# Designing a helical minibinder for a sesame Bet v I family protein

The target is a Bet v I/Major latex protein domain-containing protein from Sesamum, and the sequence used may represent a single domain.

Target: MDQLEKLETSIPISSSADKFFNFFRNDMNLLVNVVPANFQSVELISGEDGSVGAVKRWKYVLGEISLSVDLETVAIDEGARSITFKAVDGDVLVLYKTYGFTIAVSDGLVVWTIFYEKAFITALLQMLMLPLRPWLLSWWIFTFSPINNTRRTNRGRWETI

Starting binder: SLEGMSLEEFRRQFRRSYRLLARRGVLSAYALLKYYLRLYSGSDSEDDEFSDEEFDRGVEGIYREVQRLLRQ

Structure prediction before any mutation:
């Protein structure tokens, strides 16, 4: 049985929780303008933008590699200032059977929580790579780690917004 | 999970993943799978192509190694 895994990271913020949350709630498409080095395009695929059920296709860059993900908005909690997304297609699903994340904003802090299950290939490679761990694990983590993708979005870009 | 997986399921999942990695350009994972296929198929060819027999032998060898590791 595959195991659902959780990874959480937090970043201090200097603006109000309402202002920071409003960006994710209403203005997230602007990432392609604010951080064009990392976010190349966003396209509404189905549903209504800003509503639960909306699916948007994001084209983005991770370490010189162009990637795509279709993110569904699966929950919005205005009172808790949180939004949850789930990948329904895209490159991340080659390595993860399920992949999603929640952004939660409070005064002084934004918390990113990533939920994922390893795909067959990820479990296989991790098992086989034990003899090759020193160099392949470093390279593997850098290339395919969801933390690297999420950390750049959280740390490098949100401090100025 | 890998635990309890029959060889037939393993072959199906392996080939599906192999095609996805090749198609999506996740080259480092694809290169690593090719390395293991060569190792367990007994091929010493330097080209990137496997005959169907070589591929199936490689996948079976990888399956047997996975089962051995799971018993540790």
């Amino acid at each position: 049985m595959d195991q659902l895994e959780k990874l959480e990271t937090s970043i201090p913020i200097s603006s109000s929780a309402d202002k920071f949350f409003n960006f994710f709630r209403n203005d997230m498409n602007l990432l392609v303008n604010v951080v064009p080095a990392n976010f190349q395009s966003v396209e509404l695929i189905s549903g209504e933008d800003g509503s639960v059920g909306a699916v948007k296709r994001w084209k983005y860059v991770l370490g010189e590699i162009s990637l795509s993900v279709d993110l569904e908005t699966v929950a919005i909690d205005e009172g808790a200032r949180s939004i949850t997304f789930k990948a329904v297609d895209g490159d991340v699903l080659v390595l993860y059977k399920t992949y999603g994340f929640t952004i939660a904003v409070s005064d002084g802090l934004v918390v990113w929580t990533i939920f994922y299950e390893k795909a067959f290939i990820t479990a296989l490679l991790q098992m086989l790579m034990l003899p090759l761990r020193p160099w392949l694990l470093s390279w593997w983590i850098f290339t395919f780690s969801p933390i690297n993708n999420t950390r750049r979005t959280n740390r490098g870009r949100w401090e100025t917004i | 999970s890998l635990e309890g997986m029959s060889l037939e399921e393993f072959r199906r999942q392996f080939r599906r993943s192999y095609r996805l990695l090749a198609r999506r350009g996740v080259l480092s994972a694809y290169a690593l799978l090719k390395y293991y296929l060569r190792l367990y198929s007994g091929s010493d060819s330097e080209d990137d192509e496997f005959s169907d027999e070589e591929f199936d032998r490689g996948v079976e060898g990888i399956y047997r190694e996975v089962q051995r590791l799971l018993r540790q």

The site is largely hydrophobic. The target's helices supply D91, V94, L95 and a greasy stretch comprising F120, I121, A123, L124, L125, M127 and L128. Beside them lie strand residues I65, S66 and L67, and loop residues M1, L130, P131 and L132.

The binder has 72 residues and three helices. Initially, its N-terminal loop and helix 1 gather around the target's F120, with helix 1 continuing past I121 to V94 and D91. Helix 2 lies against L125 and L128, and helix 3 covers M127.

All structures here are predictions, and effects on binding are computed from them rather than measured. Each variant is built from the best design so far, called the working design, and compared with it.

## The helices along the hydrophobic stretch

The first variant pairs F10→Y with L70→M and underperforms in silico. In the starting binder, F10 of helix 1 rests on the target's F120 and L124, while L70 of helix 3 meets M127. The variant yields no reliable model of the complex, so its new contacts cannot be read. Tyrosine may bring a hydroxyl into an oily environment, and methionine is more flexible than leucine, but their effects cannot be separated. Both mutations are dropped.

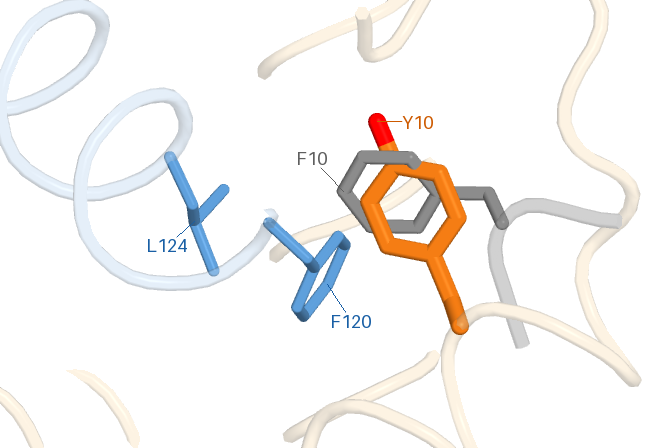
F10→Y beside the target's F120 and L124, with the old side chain in gray, the new one in orange and target residues in blue. In every panel, a dashed line is a polar contact in that particular model; some don't hold up in repeat predictions, and the text doesn't count them.

With L32→K and Y36→K, both in helix 2, predicted affinity increases. The binder's L32 had touched the target's L125 and M129, and Y36 had lain against L128 while hydrogen bonding to its backbone. Both lysines now reach the target's L130, and K32 donates a hydrogen bond to the backbone of P131. The binder's E65 also gains contact with L128.

Lysine plausibly suits this meeting of helix and loop because its methylene groups can lie along a leucine while its amino group finds an exposed carbonyl. The pair enters the working design.

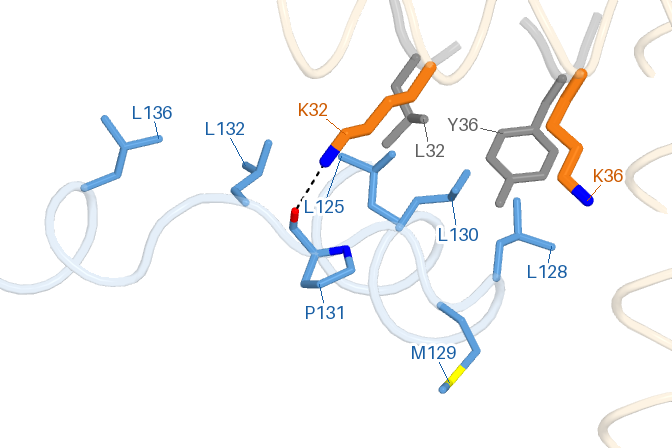
L32→K and Y36→K with the target's L125, L128, M129, L130, P131 and L132.

Combining A29→I and K32→I in the same helix is predicted to impair binding. The binder's A29 only grazes the target's L125 and L132, whereas I29 sits against L95 and L125. However, I32 contacts M129 in place of L130 and cannot make the side-chain hydrogen bond to P131. The binder's K36 loses L130 too. The added hydrophobic bulk apparently fails to repay the lost hold on the loop, and the working design stands.

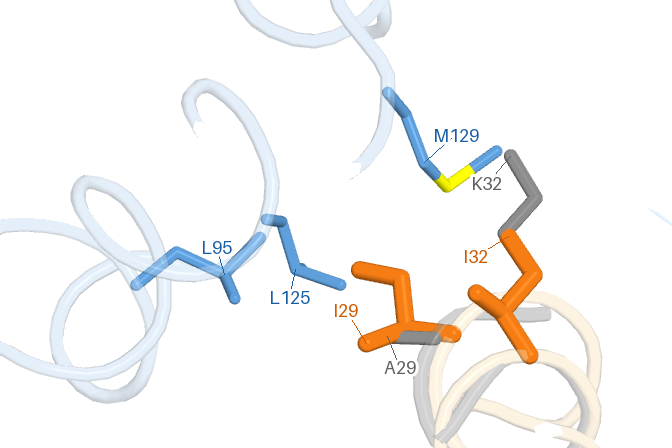
K32→I and A29→I near the target's L95, L125 and M129, with the old binder superimposed on the new pose.

The variant carrying F10→L and L69→I also underperforms in silico. The binder's L10 retains the target's F120 but no longer reaches L124, while I69 in helix 3 touches M127 as leucine did. Elsewhere in the binder, I62 picks up L124, but F14 loses F120 and K32 loses its bond to P131. Leucine may be too small to replace the ring at position 10, although isoleucine's weaker helix preference could contribute. Neither mutation is kept.

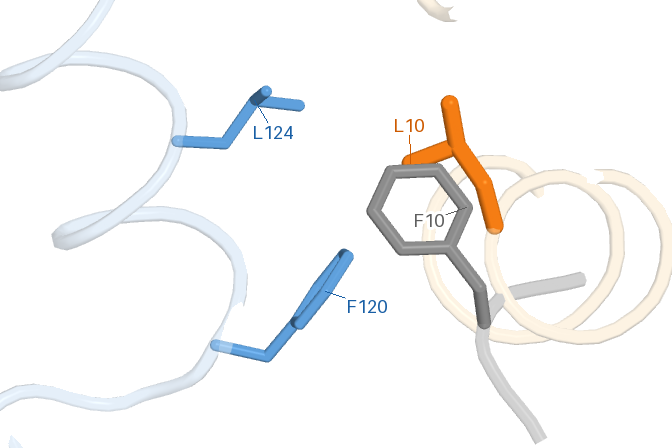
F10→L with the target's F120 and L124.

## The binder's loops and helix 1

V26→F, in the loop between helices 1 and 2, is predicted to improve binding. Valine scarcely reaches the target's L95, but phenylalanine settles against both V94 and L95. At the N-terminus, the binder's S1 also gains contact with the target's M1, including a backbone hydrogen bond. Because the mutation stands alone, the gain can be assigned to it, most likely because the ring covers hydrophobic surface beyond valine's reach. F26 is carried forward.

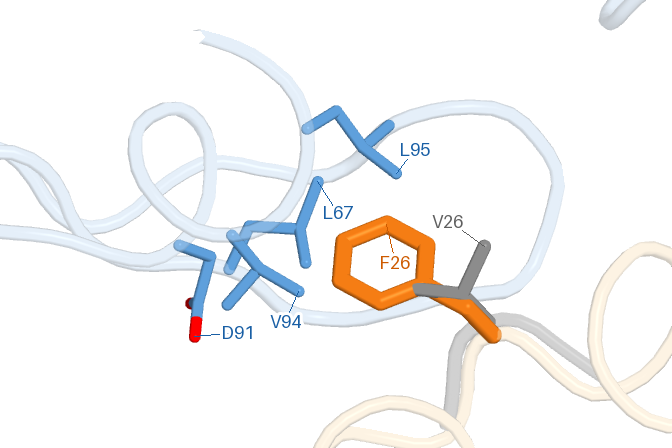
V26→F among the target's L67, D91, V94 and L95.

The next variant combines L2→F, Q13→R and L20→Q, and it outperforms the working design in silico. In the binder's N-terminal loop, F2 keeps leucine's contacts with the target's F120, A123 and M127 and adds L124. In helix 1, R13 lies on F120 as glutamine did, and Q20 makes a firmer contact with V94 than leucine had.

The changes spread further. The binder's K32 gains a hydrogen bond to the backbone of the target's L130, K36 gains L128 and I62 gains L124. Meanwhile, the binder's F14 leaves F120 and S1 loses a backbone bond to the target's D2. Broader coverage of the hydrophobic stretch is a reasonable explanation, but no single mutation can take the credit. All three are retained.

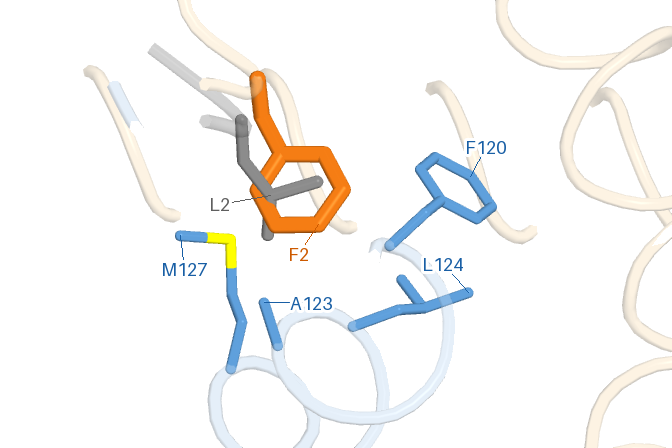
L2→F with the target's F120, A123, L124 and M127.

When F10→A accompanies R13→Y, predicted affinity decreases sharply. Both binder positions had contacted the target's F120, with F10 also covering L124, and the variant has no dependable bound pose. Alanine removes an entire ring from this cluster, and a tyrosine one helical turn away may be unable to replace it. The variant is discarded.

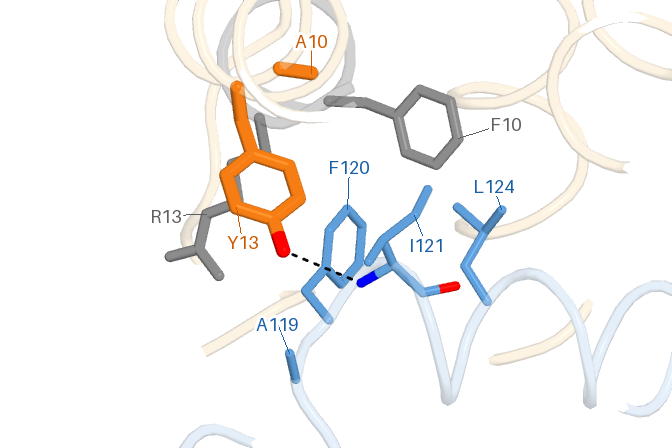
R13→Y and F10→A near the target's A119, F120, I121 and L124.

## Around V94, M127 and the L130 loop

Introducing two aspartates, Q20→D and V66→D, is predicted to impair binding severely. The binder's D20 all but loses the target's V94, while D66 in helix 3 remains against M127, placing a charge where valine offered a nonpolar surface. Binder residues R24 and L33 gain V94 and L124, respectively, but I62 loses L124, and K32 loses both L125 and its bond to L130. Aspartate is costly to shield from water and is a poor helix former, either of which could matter here. Q20 and V66 stay.

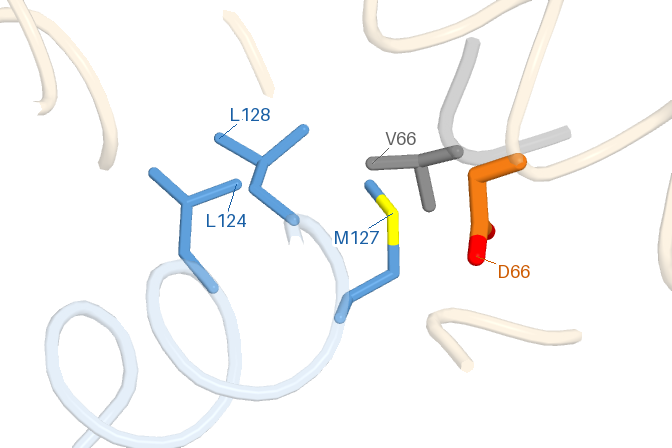
V66→D beside the target's L124, M127 and L128.

A variant with R24→F, K36→F and E65→A underperforms in silico by a wide margin. The binder's R24, in helix 1, had formed a salt bridge with the target's D91. Phenylalanine touches D91 and V94 but cannot pair with the charge. The binder's F36 keeps L128 and loses L130, and A65 has no stable contact where glutamate met L128. Its K32 also gives up the bond to L130, though F14 regains F120. Losing the ion pair and part of the loop contact probably outweighs what the rings add, and none of the three is adopted.

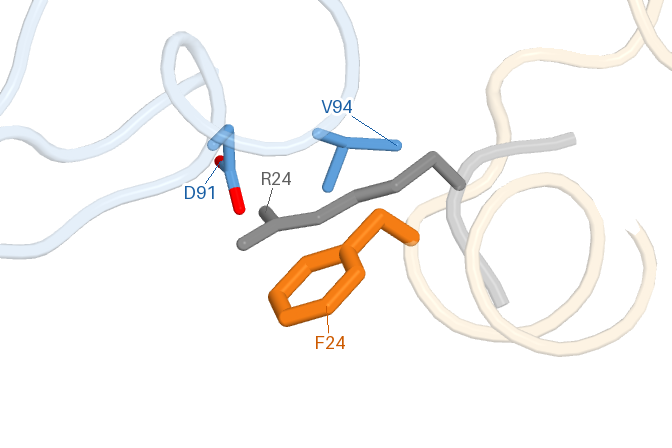
R24→F with the target's D91 and V94.

Together, F26→N and K32→L produce a large decrease in predicted affinity. In the working design, F26 spans the target's L67, D91, V94 and L95, whereas the small, polar asparagine merely brushes the target's I65. The binder's L32 still touches L130 but loses L125 and both backbone hydrogen bonds, and K36 slips off L130. A new contact between the binder's L21 and V94 seems little compensation for weakening two separate patches. The working design is unchanged.

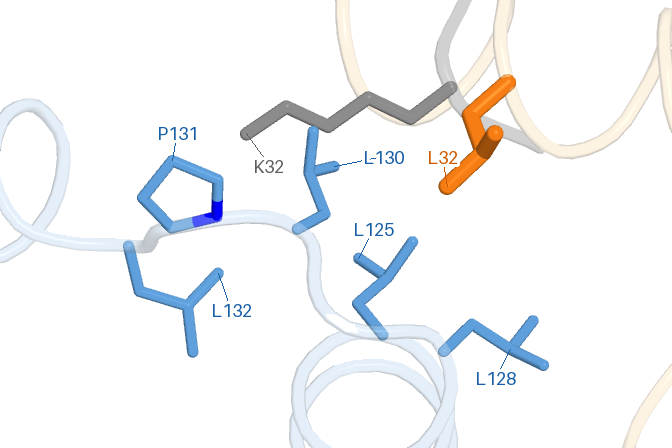
K32→L with the target's L125, L128, L130, P131 and L132.

## Side chains facing F120, M127 and I121

R13→I leaves predicted affinity essentially unchanged. Isoleucine contacts the target's F120 just as arginine does, and the binder's F14 returns to that ring. The binder's F26 and L27 also meet the target's C-terminal I161, the latter through a backbone hydrogen bond, without evident benefit. Position 13 therefore seems not to need its charge. With nothing gained, R13 remains.

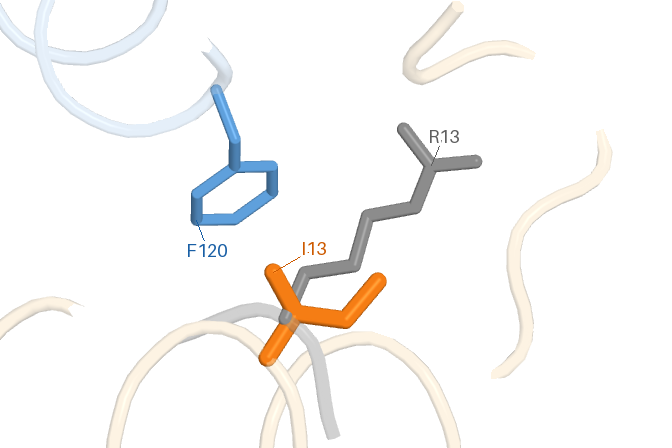
R13→I next to the target's F120.

For L69→W, performance in silico is about the same as before. Tryptophan preserves the contact with the target's M127, hydrogen bonds to its backbone and extends to M129. The I161 contacts appear again, but the binder's L70 loses M127 and Q20 loses V94. These gains and losses may simply cancel, so a larger side chain need not make a better interface. L69 is retained.

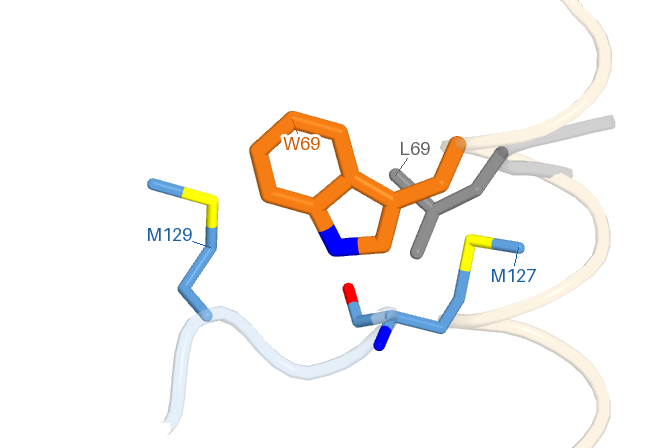
L69→W with the target's M127 and M129.

Pairing L21→V with K34→R is predicted to improve binding. In helix 1, the binder's L21 had rested on the target's I121, while V21 only skims V94, L95 and I121. In helix 2, neither lysine nor arginine at position 34 makes a lasting target contact. The contacts do not explain the gain, which might arise within the binder's own fold. Both mutations join the working design.

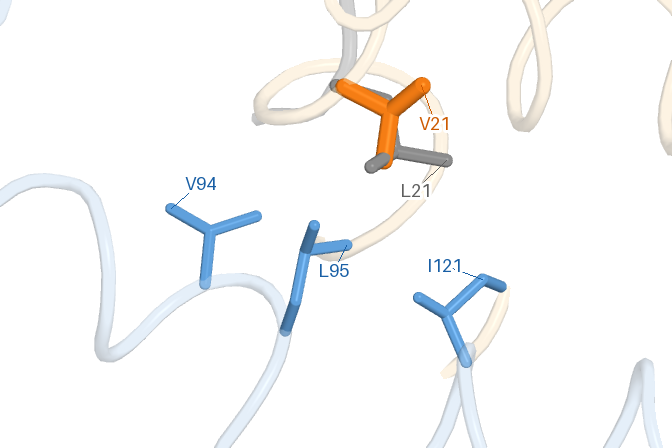
L21→V near the target's V94, L95 and I121.

## The strand edge and the flanks of the hydrophobic stretch

With G25→M in the loop after helix 1, predicted affinity decreases. Methionine, like glycine, makes only glancing contact with the target's I65. The binder's F14 gains F120 and V21 gains I121, so the contacts offer no clear cause. Glycine may permit a backbone turn that methionine strains, and it stays in place.

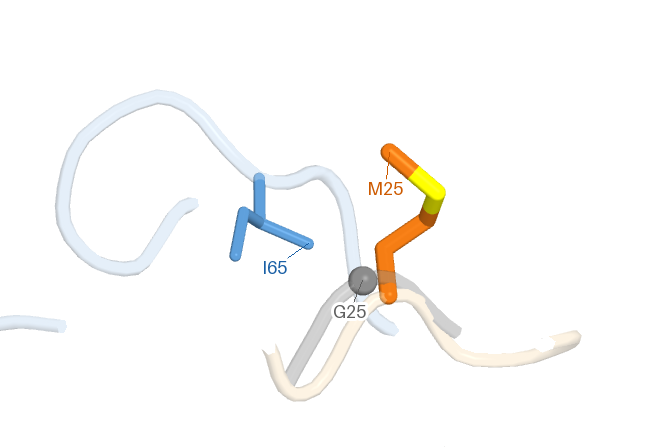
G25→M beside the target's I65.

The combination of F2→L and L69→N has no appreciable effect on predicted binding. The binder's L2 holds the target's F120, A123 and M127 but loses L124, as does I62. N69 stays against M127 and hydrogen bonds to its backbone, while binder residues 26 to 28 engage the target's I161. Both positions appear tolerant, although opposing effects could be hidden in the pair. The variant is not adopted.

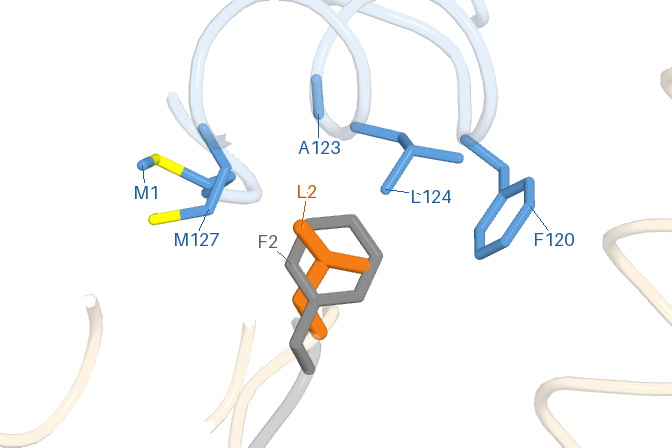
F2→L with the target's M1, F120, A123, L124 and M127.

Mutating R13→L, K32→L and E65→R together is predicted to impair binding greatly. The binder's L13 maintains contact with the target's F120. L32 touches L125 and L130 but forfeits the hydrogen bonds to L130 and P131, and R65 hardly reaches L128. Since isoleucine was tolerated at position 13, suspicion falls on the other two mutations. The lost bonds are a likely cause, and the charge reversal at binder position 65 may add to it. All three are dropped.

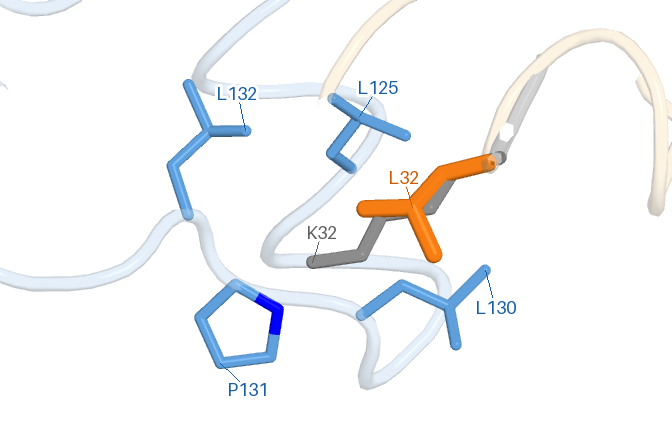
K32→L against the target's L125, L130, P131 and L132.

## The assembled interface

The best design overall carries L2→F, Q13→R, L20→Q, L21→V, V26→F, L32→K, K34→R and Y36→K. It far outperforms the starting binder in silico, and its interface is modelled with confidence.

Final binder: SFEGMSLEEFRRRFRRSYRQVARRGFLSAYAKLRYKLRLYSGSDSEDDEFSDEEFDRGVEGIYREVQRLLRQ

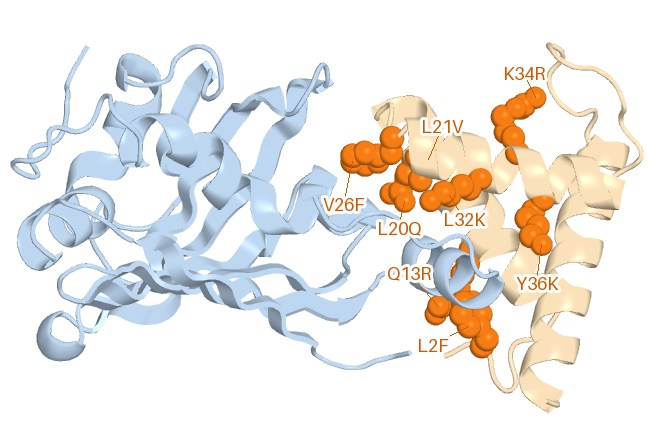
The whole final complex, with the target in pale blue, the binder in pale orange and side chains that differ from the start as orange spheres.

## What this target wants from a binder

The predictions favor a hydrophobic center. The binder's F2, M5, F10 and F14 cover the target's F120 and L124, L33 meets I121 and L125, and V66, L69 and L70 surround M127. Phenylalanine looks preferable at binder position 10, since every variant replacing it fares worse, though each carries a second mutation. A large aromatic at position 26, facing the target's V94 and L95, has the most direct support.

At the margins, the models favor long side chains with polar tips. The binder's R24 pairs with the target's D91, K32 bonds to the backbone of L130 and P131, and K36 and E65 lie along L128. This evidence comes from combined mutations, but all variants that remove K32 underperform in silico. Binder positions 13 and 69, and probably 2, allow more freedom.

The predictions argue against trading those polar tips for hydrophobic groups, putting aspartates against the target's V94 and M127, shrinking the binder's F10 or F26, and replacing its G25 with a bulky residue such as methionine.